User: What is the target, and where does the binder sit?

Model: The target is a bacterial protein containing a colicin E3-like ribonuclease domain. Its site combines a hydrophobic patch, spread over helix, strand and loop residues, with several arginines and lysines. All structures and outcomes here come from computation, not measurement.

User: The target sequence is MIAEVQQERSGCAILFHPHEGENNLTRLPIPKPSILDECDYLGAFSGERRWRSLDCKRLYTWDSLHGEIEVFNARGKHLGSVDPVTGALLKDAVRGRTIDV

The starting 63-residue minibinder is QQQSKLTPTQLKALQFRAQNPGDTKGWYELFNEFLDDQEELVEEADAAGSGAAAAKKKKKKKA

Backbone model:
């Protein structure tokens, strides 16, 4: 499949074409399905959308720049970044990174 | 995009999600296990820097 070749393994060649019009600040949409589908949307805080897990243990924000979910515990401590579809850990927790709970 | 090392729980969740795209409840169970592990790691690292290690040990010992 031509689209498969260009988008799956070398998708970077087309998908990461960071044209000046996008300014490297292209906002990626939340995919469907995503782990946020089963979360309570809390609204935007300082311009960043926030969700809470149904068990109230976790807070999530959407990183539209990288297409990742930032994960925080209920106290607002960063636990890492995960893939919105698979939940795979993409980045480890950043010490000192918090959100205001 | 995914070049991070995966825990056993993350591997289960990835396989579950790929095999069961419509079963979010089962996936969330695996995902929550993974996040519990992540929180433990963060608290352990924080304790090393803040001196809260004793409280962490009590939590693990309680189980």
């Amino acid at each position: 499949m031509i689209a498969e070749v260009q988008q799956e393994r070398s998708g970077c060649a087309i998908l990461f074409h960071p044209h000046e019009g996008e300014n490297n600040l292209t906002r990626l949409p939340i995919p469907k399905p995503s782990i946020l589908d089963e979360c309570d949307y809390l609204g935007a805080f300082s311009g960043e959308r926030r969700w809470r897990s149904l068990d109230c243990k976790r807070l999530y924000t959407w990183d539209s720049l990288h297409g990742e979910i930032e994960v925080f515990n209920a106290r607002g401590k960063h636990l890492g970044s995960v893939d919105p579809v698979t939940g795979a850990l993409l980045k480890d927790a950043v010490r000192g990174r918090t959100i205001d709970v | 995009q995914q070049q991070s090392k995966l825990t056993p729980t993350q591997l289960k969740a990835l396989q579950f999600r790929a095999q069961n795209p419509g079963d979010t409840k089962g996936w969330y169970e695996l995902f929550n296990e993974f996040l519990d592990d992540q929180e433990e790691l963060v608290e352990e690292a924080d304790a090393a820097g803040s001196g809260a290690a004793a409280a962490k040990k009590k939590k693990k010992k309680k189980a």

What happens with Q to E at position 10 and A to M at position 13?

Model: Predicted affinity rises. In the binder's first helix, E10 stays against target A88 and replaces Q10's side contact with L89 by a hydrogen bond to that residue's backbone. M13 grazes target T86 and G87, which alanine did not reach. Either mutation could be responsible, and both carry forward.

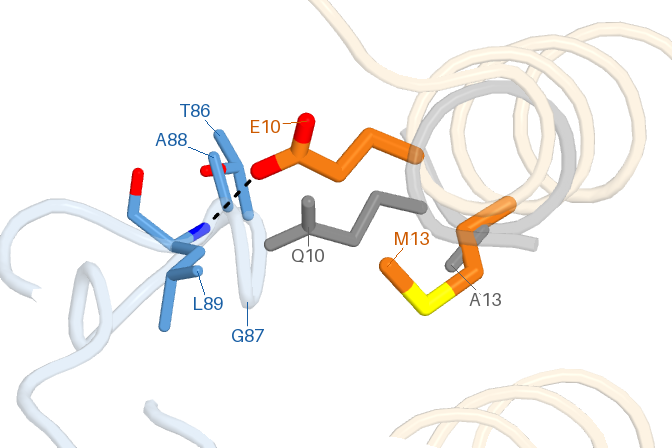
Q to E at position 10 and A to M at position 13 near target T86 to L89, with old side chains gray, new ones orange and target residues blue. The close-ups each come from a single predicted structure, whose polar contacts are dashed; only those that persist from model to model count as bonds in the text.

User: And Y to M at position 28 with E to D at position 39?

Model: The calculation has no clear preference, so neither is kept. In the second helix, M28 covers target I35 and E38 as tyrosine did. The shorter D39 loses a salt bridge to target R58 but holds on to N73 and L79.

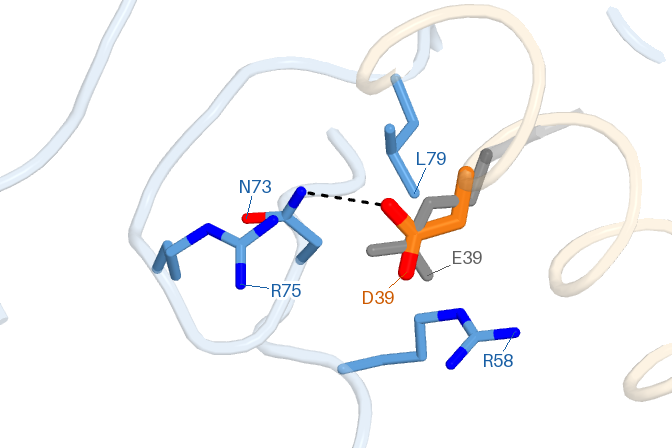
E to D at position 39, with target R58, N73, R75 and L79.

User: What about E to K at position 10, M to G at position 13 and F to H at position 34?

Model: This variant is a poorer predicted binder and is dropped. It cannot be placed reliably, so explanations are tentative. Lysine reverses the charge beside target L89's backbone, glycine may loosen the first helix, and histidine makes F34's contact with L89 more polar.

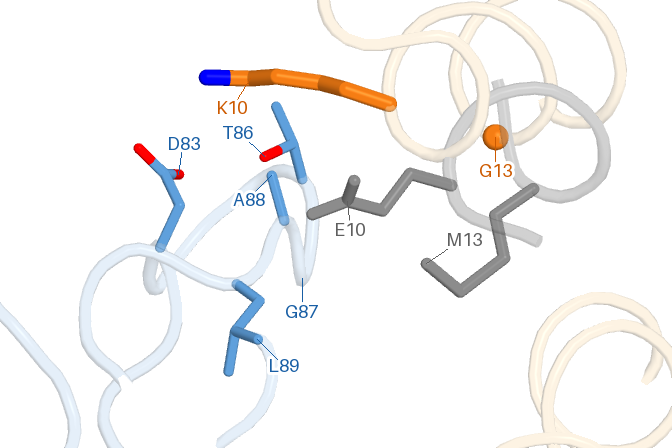
E to K at position 10 and M to G at position 13, overlaid on the earlier pose near target T86 to L89.

User: Y to M at position 28, now with L to E at position 41?

Model: Predicted affinity holds level, and the best design so far stays. Methionine again takes over tyrosine's contacts with target I35 and E38, while neither residue at binder position 41 steadily touches the target.

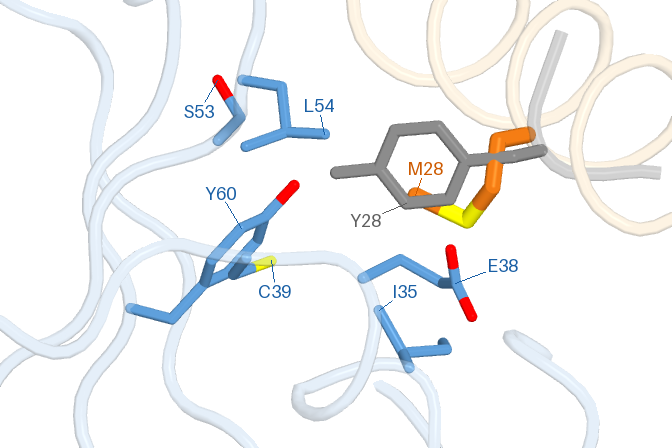
Y to M at position 28, near target I35 and E38.

User: E to D at position 39 with E to A at position 44?

Model: The modelled interface is about as good as before, and neither mutation is retained. D39 again gives up target R58 while keeping its hydrogen bond to N73, suggesting that this salt bridge is dispensable. Binder position 44 makes no lasting contact.

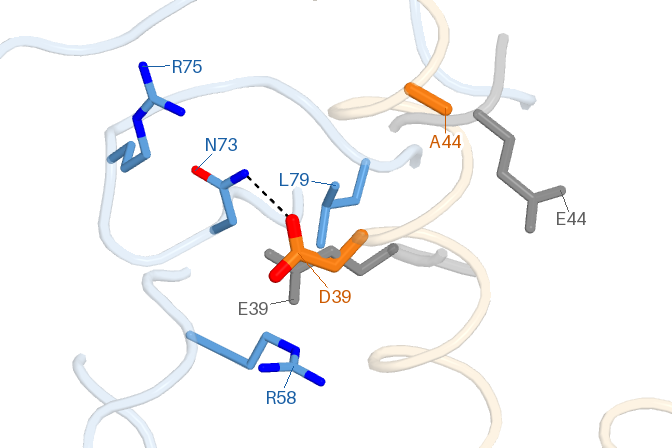
E to D at position 39 and E to A at position 44, with target R58, N73, R75 and L79.

User: How about L to R at position 6, M to L at position 13 and R to Q at position 17?

Model: The variant is neither favored nor disfavored by the calculation, and is set aside. The binder loses L6's faint contact with target A88 and R17's hydrogen bond to the V85 backbone, while L13 skims T86 and G87 like methionine. A new salt bridge from binder E39 to target R75 may compensate.

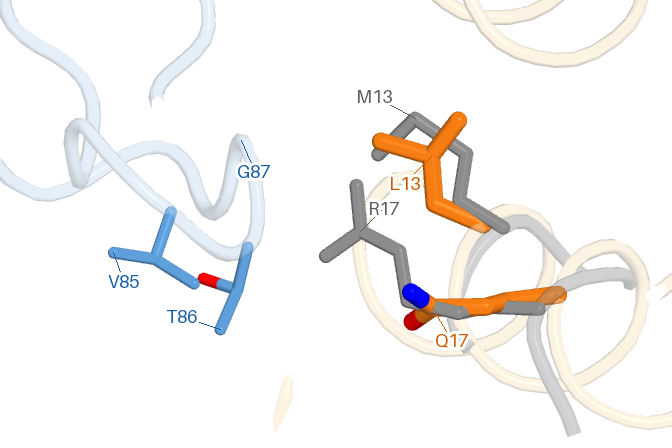
M to L at position 13 and R to Q at position 17, beside target V85, T86 and G87.

User: L to V at position 35 with E to R at position 39?

Model: Predicted affinity falls sharply, no dependable pose emerges, and both are discarded. Binder L35 had nestled against target R58, Y60 and V71, a space that the shorter valine may underfill. Arginine at 39 would also bring positive charge toward target R58.

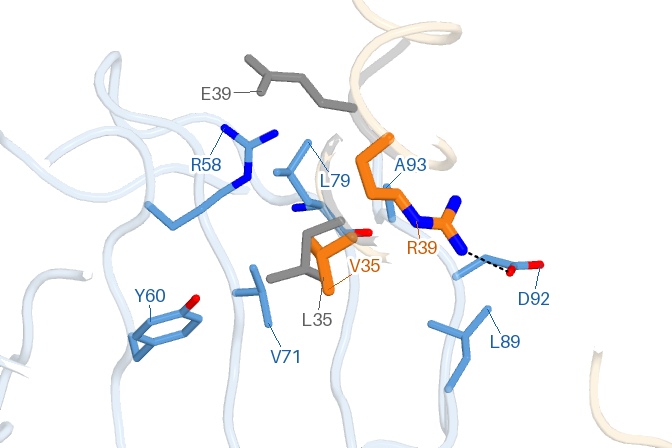
L to V at position 35 and E to R at position 39, near target R58, Y60, V71 and L79.

User: Y to M at position 28 with Q to L at position 38?

Model: This is a much better predicted binder, and both mutations join the best design so far. Binder Q38 only brushed target L89, whereas leucine settles against both L79 and L89. M28 keeps tyrosine's contacts and made little difference in earlier pairings, so hydrophobic packing by L38 is the likelier cause.

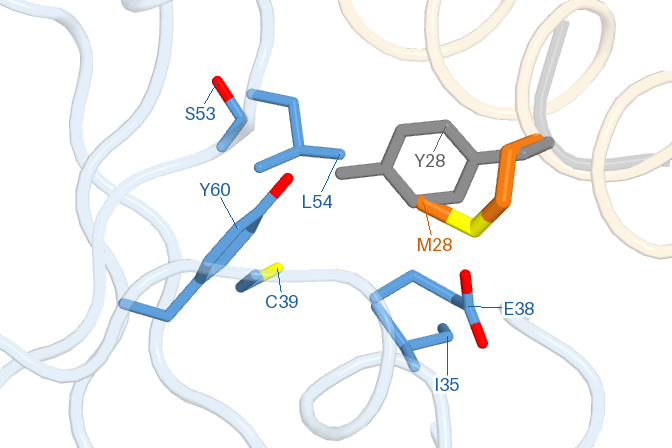
Y to M at position 28, with target I35, E38 and Y60.

User: L to Y at position 35 with E to A at position 39?

Model: The calculation strongly disfavors the pair, which is dropped without yielding a trustworthy pose. Tyrosine may be too bulky for leucine's place by target Y60 and V71. Alanine cannot form E39's salt bridges to target R58 and R75 or its hydrogen bond to N73.

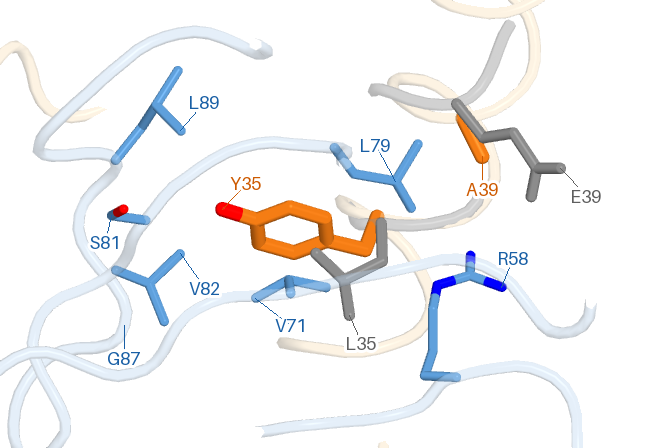
L to Y at position 35 and E to A at position 39, near target R58, V71, L79 and V82.

User: E to L at position 10 with M to E at position 28?

Model: The modelled interface deteriorates badly, leaving the pose uncertain, so neither stays. Leucine's side chain cannot hydrogen-bond to target L89, and E28 would put an acid beside target E38. Either could explain the loss.

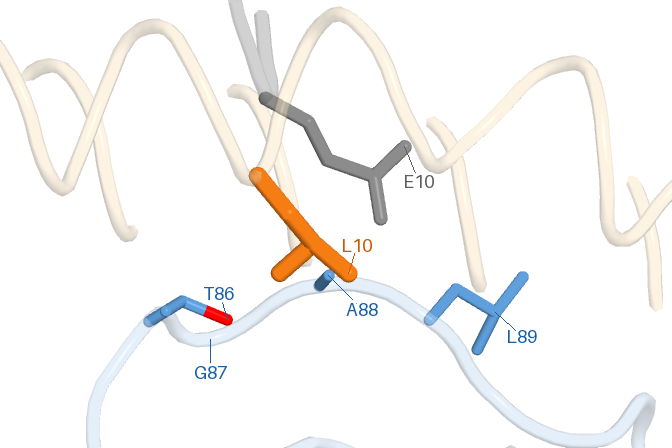
E to L at position 10, overlaid on the earlier pose beside target T86 to L89.

User: M to E at position 28 with V to A at position 42?

Model: The result is a far poorer predicted binder, also discarded. Binder E28 loses target I35 and lies close to E38, where like charges probably repel. A42 touches target K77 instead of valine's partners L79 and A93, and binder L38 also loses L79.

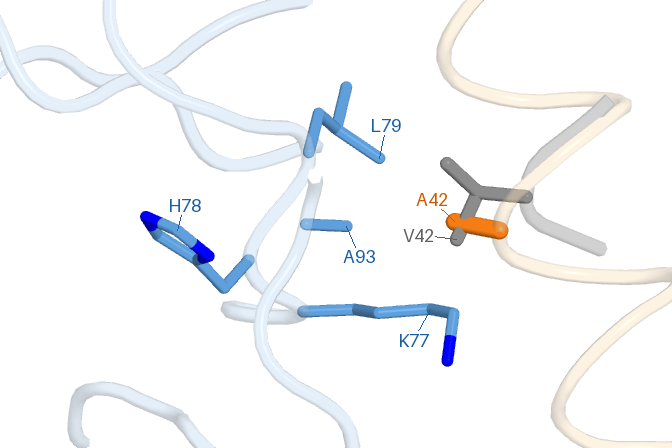
V to A at position 42, with target K77, H78, L79 and A93.

User: T to S at position 7, W to F at position 27 and E to R at position 29?

Model: The modelled interface improves, and all three carry forward. F27 rests on target I35 and T86 as tryptophan did, while binder positions 7 and 29 have no steady contacts before or after. Binder M13 now sits against target G87, and L14 against A88. The smaller ring may let the first helix settle closer, but no mutation is isolated.

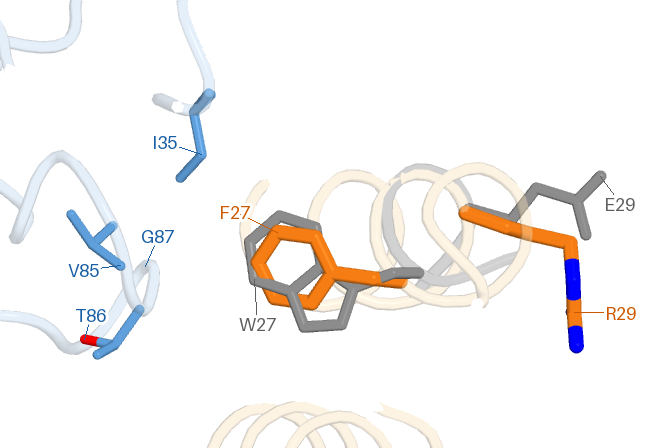
W to F at position 27 and E to R at position 29, with target I35, V85, T86 and G87.

User: Q to P at position 2 with E to D at position 39?

Model: Predicted affinity barely moves, so neither is adopted. Binder position 2 lies in a loop off the interface. This time D39 preserves all of glutamate's contacts, including target R58, and the hydrogen bond to R58 from the binder's backbone shifts from L35 to N32.

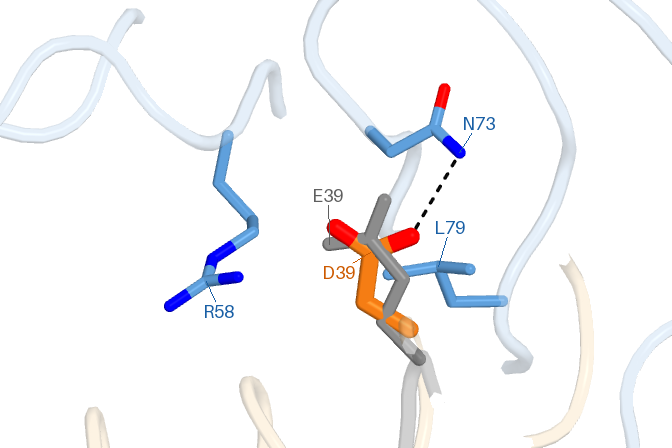
E to D at position 39, with target R58, N73 and L79.

User: L to R at position 11 with K to P at position 56?

Model: This is an equivalent predicted binder, and the best design so far stands. Neither binder position engages the target, which probably explains the tolerance.

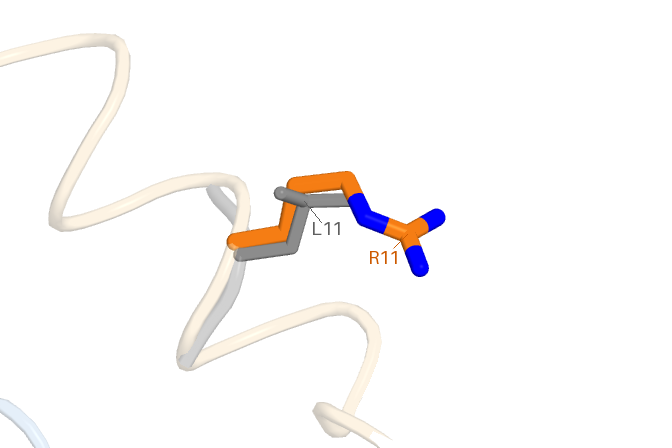
L to R at position 11, with no target residue near enough to draw.

User: T to I at position 24, L to F at position 35 and D to N at position 36?

Model: Predicted affinity falls steeply, and the set is dropped. Binder I24 adds target I35 to its E38 contact. F35 loses target Y60 and the backbone hydrogen bond to R58, reaching toward L79 and V82 instead. N36 trades salt bridges with target K57 and R58 for a hydrogen bond to R58. Binder E10 also lets go of target L89. Extra bulk and lost charge are both plausible causes.

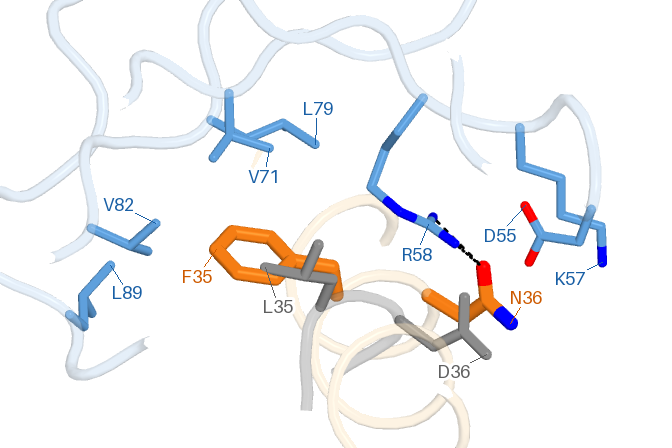
L to F at position 35 and D to N at position 36, near target K57, R58, V71, L79 and V82.

User: L to E at position 41 with A to Q at position 63?

Model: The calculation sees little difference, and neither is kept. Both binder positions remain without stable target contacts.

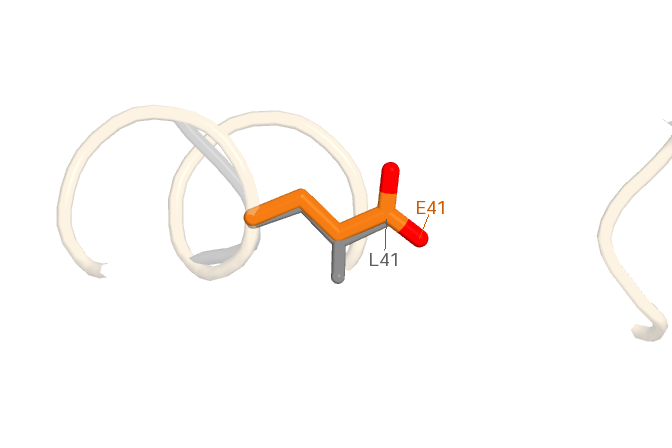
L to E at position 41, with no target residue within drawing range.

User: K to N at position 5 with G to A at position 49?

Model: The modelled interface is essentially unchanged, so these too are left out. Binder position 5 has no steady partner, and A49 only grazes target R95, as glycine did.

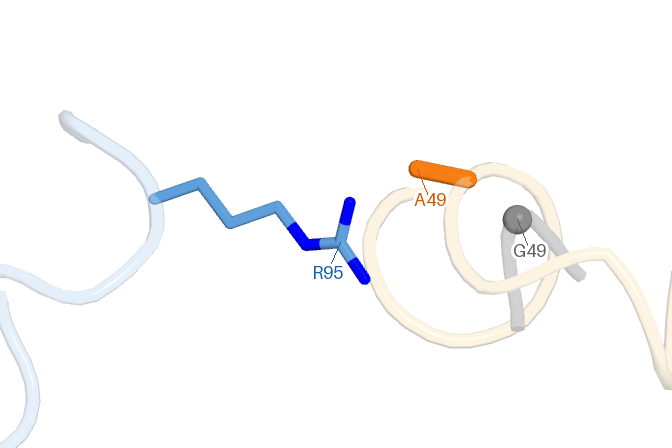
G to A at position 49, beside target R95.

User: Which design is best overall?

Model: The one carrying S7, E10, M13, F27, M28, R29 and L38, a far better predicted binder than the start.

Its sequence is QQQSKLSPTELKMLQFRAQNPGDTKGFMRLFNEFLDDLEELVEEADAAGSGAAAAKKKKKKKA

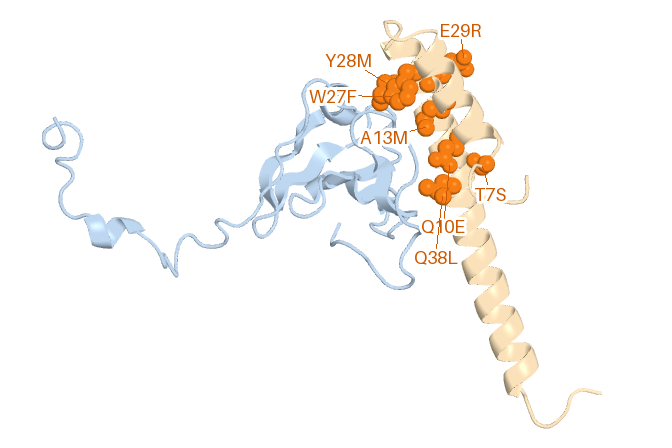
The final complex, with the target pale blue, the binder pale orange and side chains changed from the start as orange spheres.

User: What does this target want from a binder?

Model: The predictions favor a hydrophobic face on the second helix. Binder F27 and M28 cover target I35, the unvaried F31 reaches Y60 and V82, L35 fits against V71, and F34, L38 and V42 cover L79 and L89 between them. Leucine at 38 accompanies the largest predicted gain.

They also favor acids facing the target's basic residues: binder D36 by K57 and R58, glutamate or aspartate at 39 by R58 and N73, and the unvaried E43 and D46 by R75, K77 and R95. On the first helix, E10 hydrogen-bonds to target L89's backbone, and methionine or leucine suits position 13.

The calculation disfavors variants with an acid at 28, valine or an aromatic at 35, arginine or alanine at 39, or lysine or leucine at 10. Each came with other mutations, so these cautions are inferences.